Designing a minibinder against CysO

CysO is a small sulfur carrier protein from Actinomycetes. The site lies mainly along its strands and neighbouring loops, which face a strand and a helix of a 90-residue minibinder.

Target sequence: MLRAIADDQTVLEVRGATITAVLDELRARYPALERRLRDESGALRRYVNFYVDGEECRRLSGADTPLSAATELMIIPSVAGG

Starting binder: MSLIALINSPDPLAANGDAIIVQITRNAAAFQIFMLRAEMRRILRRIRNPERYGVSRREIRRLRREYRRLRREYDRVVRELLREERRAAQ

Structure prediction before any mutation:
């Protein structure tokens, strides 16, 4: 299951001022994908890494990390928590 | 937008309207490209807006040299990714 997600390269254009806002939009468009990124409480899954322009979001403001149109977001599923 | 269209753009800072580019992958080359793009984008912001970032002309020259080094590495990694994509499509 996690391997299938990790094997696909998905590139999306999504509006959102924070990681949370982007994930809310992903939930509306791709709910199965979003369920693999956040847990039932809406928290970022510990085994999924979110990078904002090269910096892992937990070193920033976590899910509240601000994003702008000049920002690139990379989401890397990990096998460790799976 | 595809990853190929993104990496073939000559300007790493090229705007994509108001949309955030989101990549979801475990591909090591894609991650390496993302990290190189992040550093190149950081440098370009400073070179293009030195007053905003408090960057002197001497620092701009240093940043241009570093950008050229990063760009060579980026182009190398991009070529490797494109070769892998072509093999996978055969």
């Amino acid at each position: 299951m996690l391997r299938a997600i990790a094997d696909d390269q998905t590139v999306l254009e999504v509006r959102g001022a924070t990681i949370t806002a982007v994930l809310d939009e992903l939930r509306a468009r791709y709910p199965a994908l979003e369920r693999r990124l956040r847990d039932e409480s809406g928290a970022l899954r510990r085994y999924v890494n979110f990078y904002v322009d090269g910096e892992e979001c937990r070193r920033l403001s976590g899910a509240d990390t601000p994003l702008s149109a000049a920002t690139e977001l990379m989401i890397i599923p990990s096998v460790a928590g799976g | 937008m595809s990853l190929i269209a993104l990496i073939n753009s000559p300007d790493p800072l090229a705007a994509n309207g108001d949309a955030i580019i989101v990549q979801i992958t475990r591909n090591a080359a894609a991650f390496q490209i993302f990290m190189l793009r992040a550093e190149m984008r950081r440098i370009l912001r400073r070179i293009r807006n030195p007053e905003r970032y408090g960057v002197s002309r001497r620092e701009i020259r240093r940043l241009r040299r570093e950008y050229r080094r990063l760009r060579r590495e980026y182009d190398r990694v991009v070529r490797e990714l494109l070769r892998e994509e072509r093999r996978a499509a055969q």

Every structure and binding outcome here is computed rather than measured. Each mutant is made from the working design, the best so far, and compared with it. All substitutions are in the binder.

1. Would Q23K with R45I make a stronger or weaker binder? Much weaker, by prediction, with no reliable pose. The binder's strand residue Gln23 lies against target Val11 and Met74, while its helix residue Arg45 forms a salt bridge with target Asp53. Isoleucine cannot keep that bridge, but either substitution could be responsible.

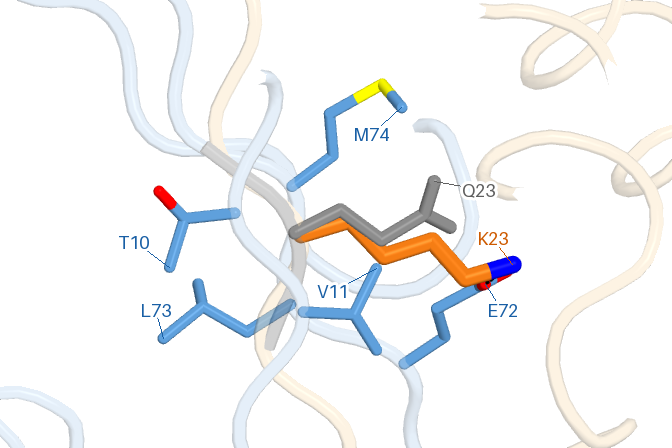
Q23K near target Val11 and Met74, with the old side chain gray, the new one orange and target residues blue. Dashes in these pictures mark polar contacts in a single prediction; some don't hold up in repeat predictions, and the text doesn't count them.

2. How do Q23V and T25W affect recognition of the target? Predicted recognition suffers. Both strand positions keep their backbone hydrogen bonds, but both lose contact with target Met74, and the bulky tryptophan reaches target Ile5. Uncovering the hydrophobic methionine may be the cost.

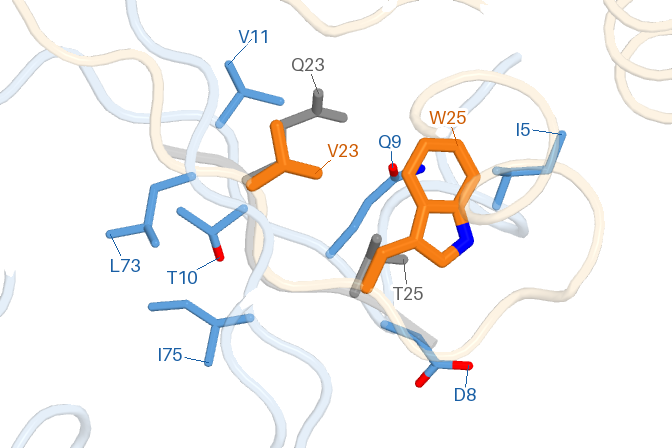
T25W and Q23V beside target Ile5, Gln9 and Val11.

3. What is the net effect of R26Y, F31Y and R37Q? A large predicted loss, and no dependable complex. In the working design, loop residue Arg26 meets target Pro77 and Val79. On the helix, Phe31 rests against target Tyr51, Met74 and Ile76, and Arg37 pairs with target Glu72. Removing positive charge or adding a hydroxyl to a hydrophobic patch could each hurt.

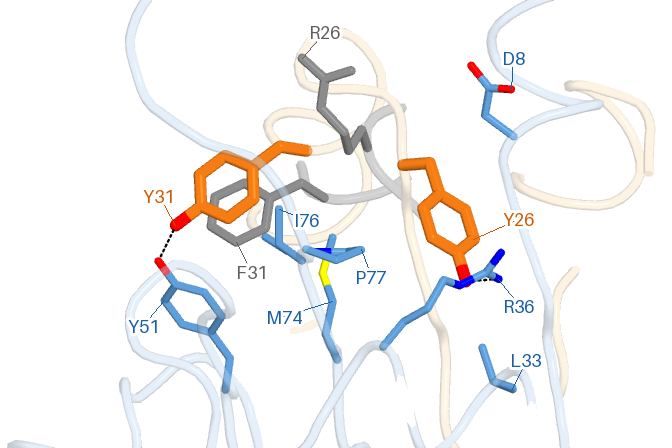
R26Y and F31Y with target Tyr51, Met74, Ile76 and Pro77.

4. Should I worry about Q23Y with A38L? Yes, binding is predicted to worsen. The tyrosine adds a hydrogen bond to target Glu72, and Leu38 touches target Asp53 as alanine did. However, binder Phe34 loses target Asp53 and Gly54, and Arg45 loses its salt bridge. The larger leucine may push the helix away from this loop.

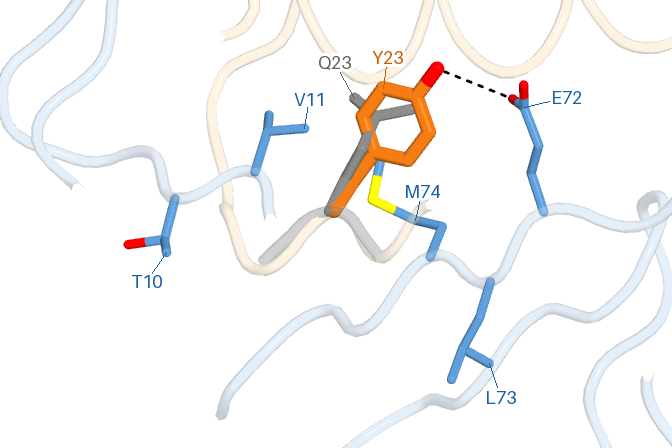
Q23Y beside target Val11, Glu72 and Met74.

5. Do N16D, G17R and R37E together strengthen or weaken binding? The prediction is far weaker, with the binder's placement uncertain. In the binder's loop, Asn16 touches target Glu13 and Gly17 grazes target Ala69. N16D puts an acid near Glu13, while R37E turns the salt bridge partner of target Glu72 into another acid, so repulsion is plausible.

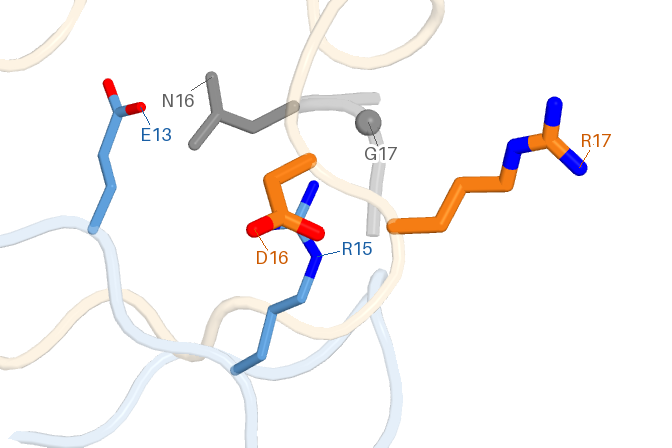
N16D and G17R, laid onto the earlier design's pose, near target Glu13 and Arg15.

6. What do F31Y and R41G do to recognition? It drops sharply in the prediction, which finds no trustworthy pose. Binder Arg41 bridges target Asp53 and Glu72 and hydrogen-bonds to the backbone of target Ala70. Glycine can do none of this and tends to loosen helices. F31Y, in the hydrophobic patch, may also contribute.

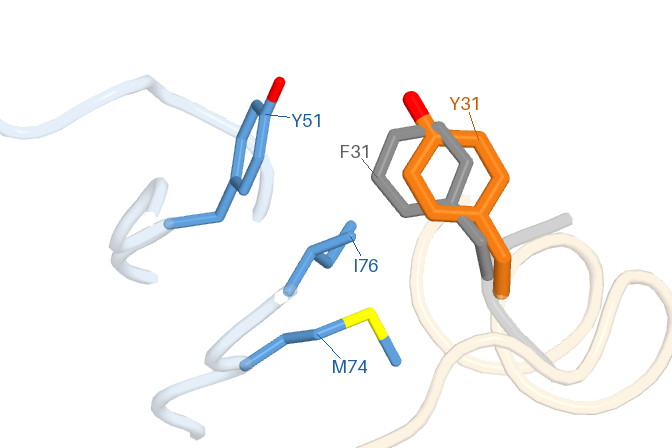
F31Y among target Tyr51, Met74 and Ile76.

7. Where do A19I and N27F leave binding overall? At a large predicted loss. In the binder's loops, Ile19 keeps alanine's contact with target Glu13 and adds Arg15, while Phe27 brushes target Gln9, where asparagine had no steady partner. The contacts do not explain so large a drop.

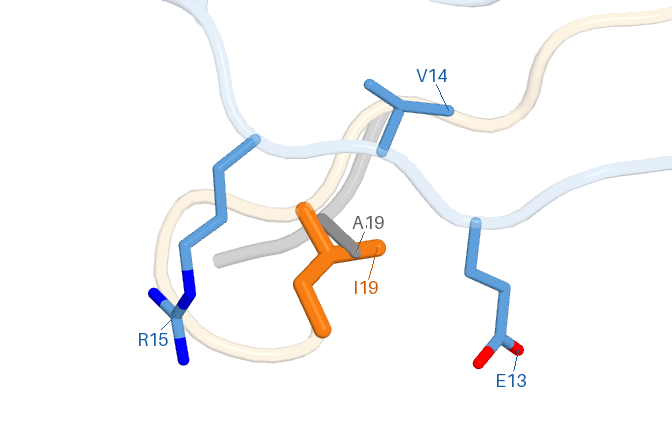
A19I next to target Glu13, Val14 and Arg15.

8. Might F34N with E85L wreck binding? Yes, it is predicted to be far worse, with no settled pose. Binder Phe34 spans target Tyr51, Asp53, Gly54 and Glu72 through Met74, a surface that small, polar asparagine is unlikely to cover. Glu85, in the binder's last helix, has no steady target contact, making F34N the likelier cause.

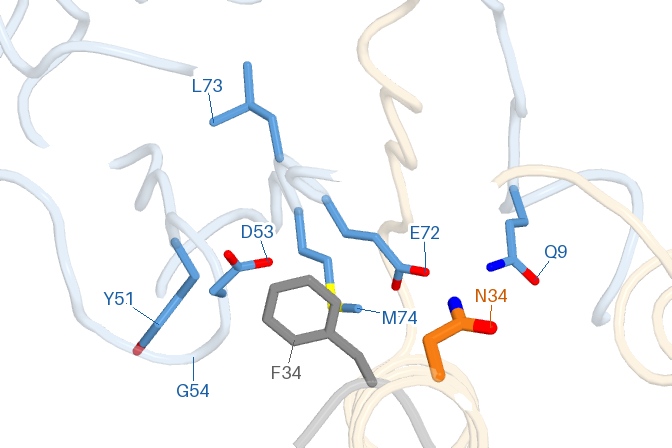
F34N facing target Tyr51, Asp53, Gly54 and Met74.

9. Would you call the A19G, F34Y mutant a stronger or weaker binder? Stronger, by prediction, and it becomes the working design. Tyr34 keeps most of the ring's contacts and adds hydrogen bonds to the target backbone at Tyr51, Asp53, Gly54 and Glu72. Its hydroxyl seems suited to this polar rim. Gly19 trades alanine's touch on target Glu13 for a backbone hydrogen bond, so both substitutions may help.

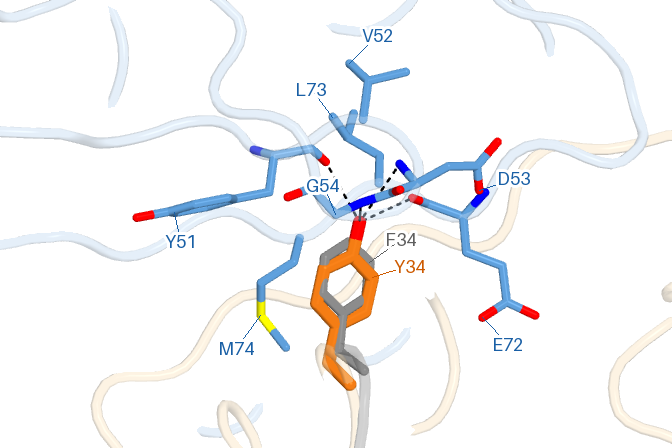
F34Y among target Tyr51, Asp53, Gly54 and Glu72.

10. How does recognition respond to Q23V with M35I? It is predicted to suffer. Val23 retains glutamine's contacts with target Val11 and Met74, and Ile35 meets target Gly54 as methionine did. The contacts offer no explanation, though isoleucine generally suits a helix less well.

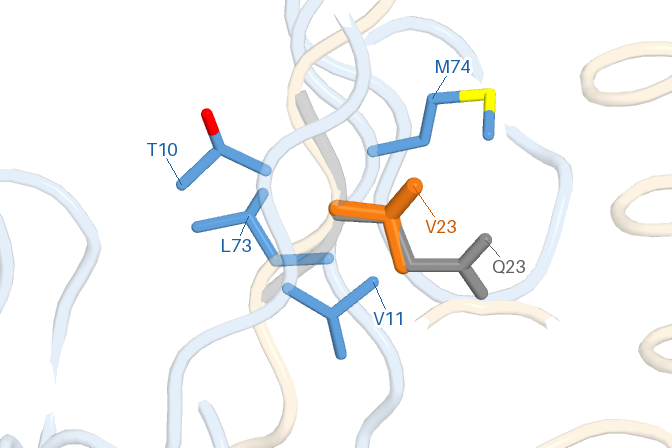
Q23V near target Val11 and Met74.

11. What is the net result of Q23Y with R41Q? A large loss in predicted binding. Tyr23 again hydrogen-bonds to target Glu72, but neutral Gln41 gives up arginine's salt bridge to that residue and its bond to the target's Ala70 backbone. This suggests that the arginine matters, although Q23Y is never tested alone.

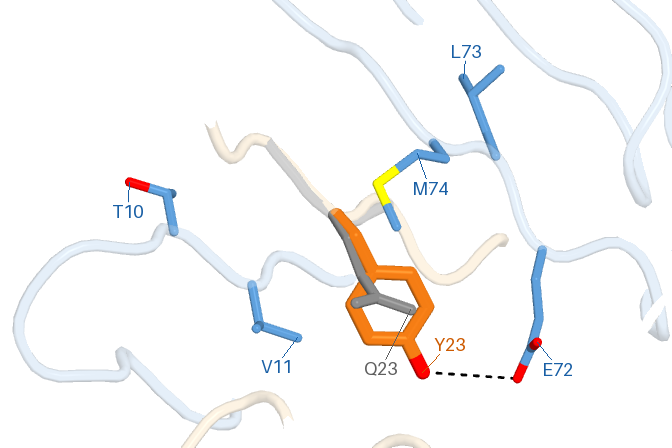
Q23Y with target Val11, Glu72, Leu73 and Met74.

12. Are I21L and R45D cause for concern? Yes, predicted binding worsens. Leu21 keeps the strand's backbone pairing with target Leu73 but shifts its side chain from target Glu13 to Val11 and Glu72. Asp45 loses arginine's salt bridge to target Asp53, and an acid probably suits this acidic area poorly.

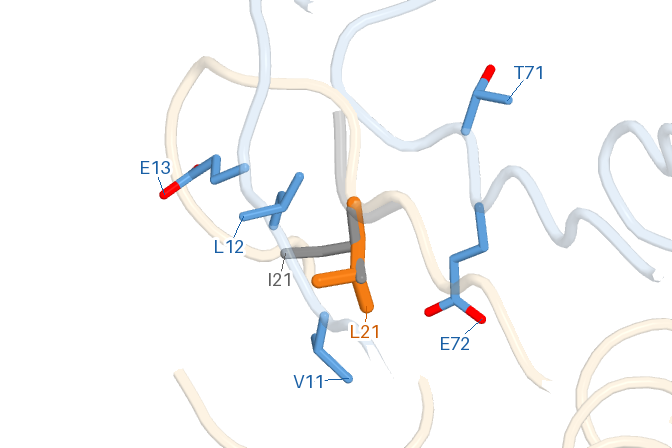
I21L near target Val11, Glu13 and Glu72.

13. With I21V, Y34F and E66R, is the binder stronger or weaker? Weaker, as modelled. Phe34 covers much the same surface but lacks tyrosine's hydrogen bonds to the target backbone, supporting a role for the hydroxyl. Val21 also loses target Glu13, while position 66, in the last helix, has no steady target contact either way.

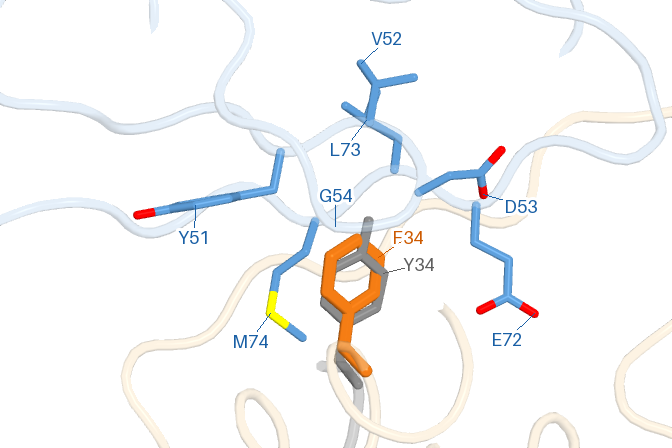
Y34F facing target Tyr51, Asp53, Gly54 and Glu72.

14. What happens to recognition with S2I and I24H? It suffers heavily in the prediction, leaving no credible pose. Binder Ser2 has no steady partner, but strand residue Ile24 nestles against target Leu33, Ile75 and Pro77. Polar histidine probably fits that hydrophobic spot badly.

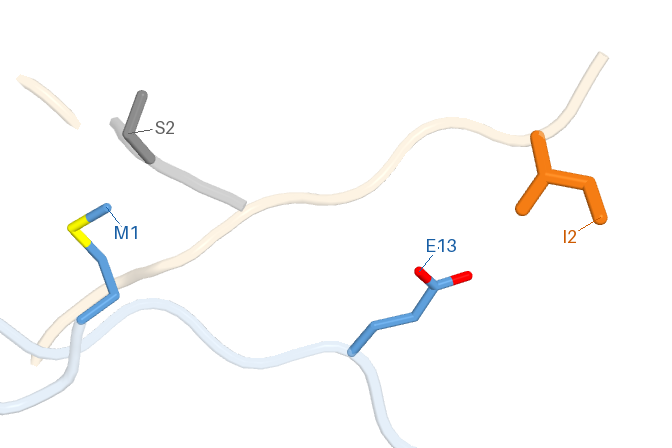
S2I, laid onto the earlier design's pose, near target Met1 and Glu13.

15. On balance, what comes of L6Q with R26M? A net loss in predicted binding. In the first helix, Gln6 drops leucine's faint contact with target Glu72. Met26 still touches target Pro77 but loses arginine's salt bridge to target Asp8, which may outweigh removing a like charge near target Arg36.

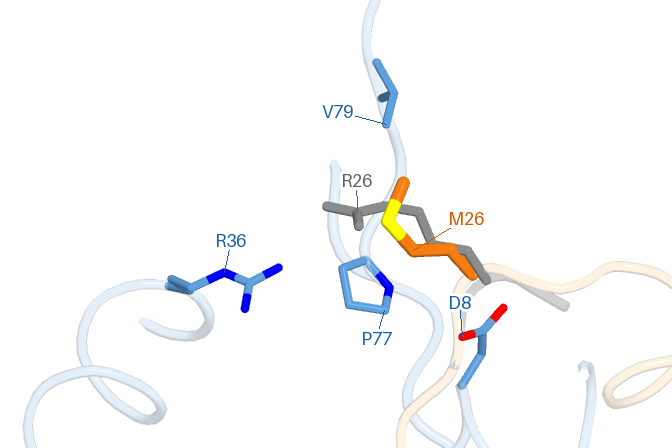
R26M near target Asp8, Arg36 and Pro77.

16. Should I be uneasy about I20W, A38Y and R41K? Yes, predicted binding is far worse, and the binder cannot be placed reliably. Binder Ile20 fits against target Leu67 and Thr71, and Ala38 against target Asp53, where large rings may not have room. Lysine keeps the charge at 41 but offers fewer hydrogen bonds than arginine. Any of these could matter.

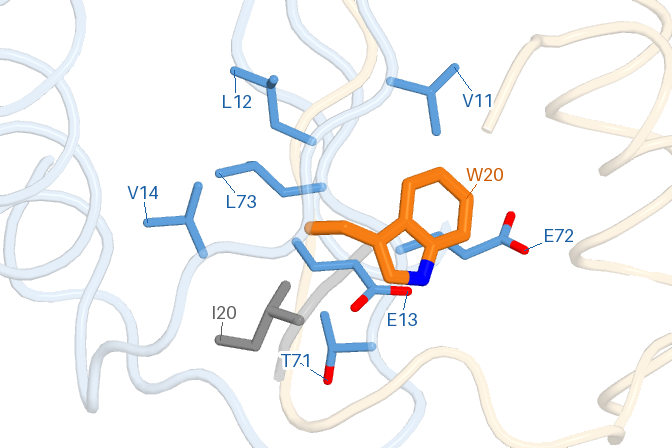
I20W near target Val14, Thr71 and Leu73.

17. Would M1Y with Y34V bind more strongly or more weakly? Much more weakly, by prediction, with no convincing complex. Binder Met1 only touches target Val11, whereas valine at 34 removes both the broad ring and its hydroxyl. Together with the F34N mutant, this suggests the position needs an aromatic side chain.

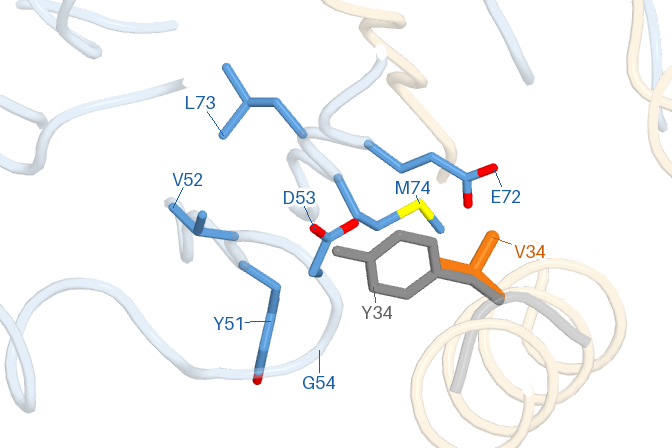
Y34V facing target Tyr51, Asp53, Glu72 and Met74.

18. How do P10L, I21V and R86A change recognition? Predicted recognition improves, and this becomes the working design. Loop position 10 and helix position 86 have no steady target contact before or after, and Val21 loses target Glu13 while keeping its backbone pairing. Elsewhere, binder Gln23 gains a hydrogen bond to target Gln9, and Thr25 and Asn27 gain bonds to target Asp8. The binder may settle differently, but no single substitution can be credited.

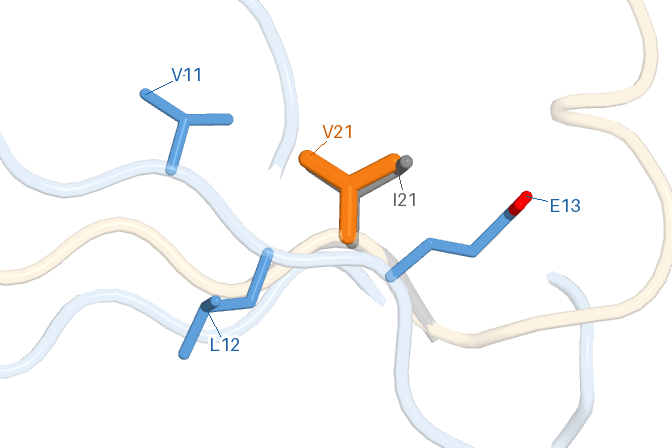
I21V beside target Val11, Leu12 and Glu13.

The best design overall is mutant 18, which carries P10L, A19G, I21V, F34Y and R86A. It is predicted to bind better than the start, with a confidently modelled interface.

Final binder: MSLIALINSLDPLAANGDGIVVQITRNAAAFQIYMLRAEMRRILRRIRNPERYGVSRREIRRLRREYRRLRREYDRVVRELLREEARAAQ

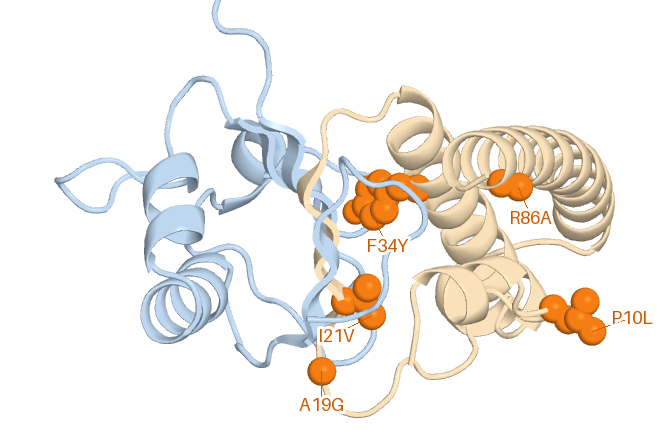
The final complex, with the target pale blue, the binder pale orange and side chains that differ from the start as orange spheres.

What does CysO want from a binder? Since every mutant combines substitutions, the lessons for single positions are inferences. The predictions favor a strand at binder positions 20 to 25 that pairs with the target backbone on both sides, along Thr10 to Val14 and Leu73 to Ile75. Its hydrophobic Ile20, Val22 and Ile24 lie against the target, while polar Gln23, Thr25 and Asn27 bond to target Asp8 and Gln9.

On the binder's helix, they favor phenylalanine at 31 for the hydrophobic patch, tyrosine at 34 to cover the surface and bond to its backbone, and a small residue at 38. Arginines at 37 and 41 complement target Asp53 and Glu72, and those at 26 and 45 also seem worth keeping. The predictions argue against acids facing the target's acidic residues, a polar residue at 24, a nonaromatic one at 34, and extra bulk at 19, 20, 25 or 38.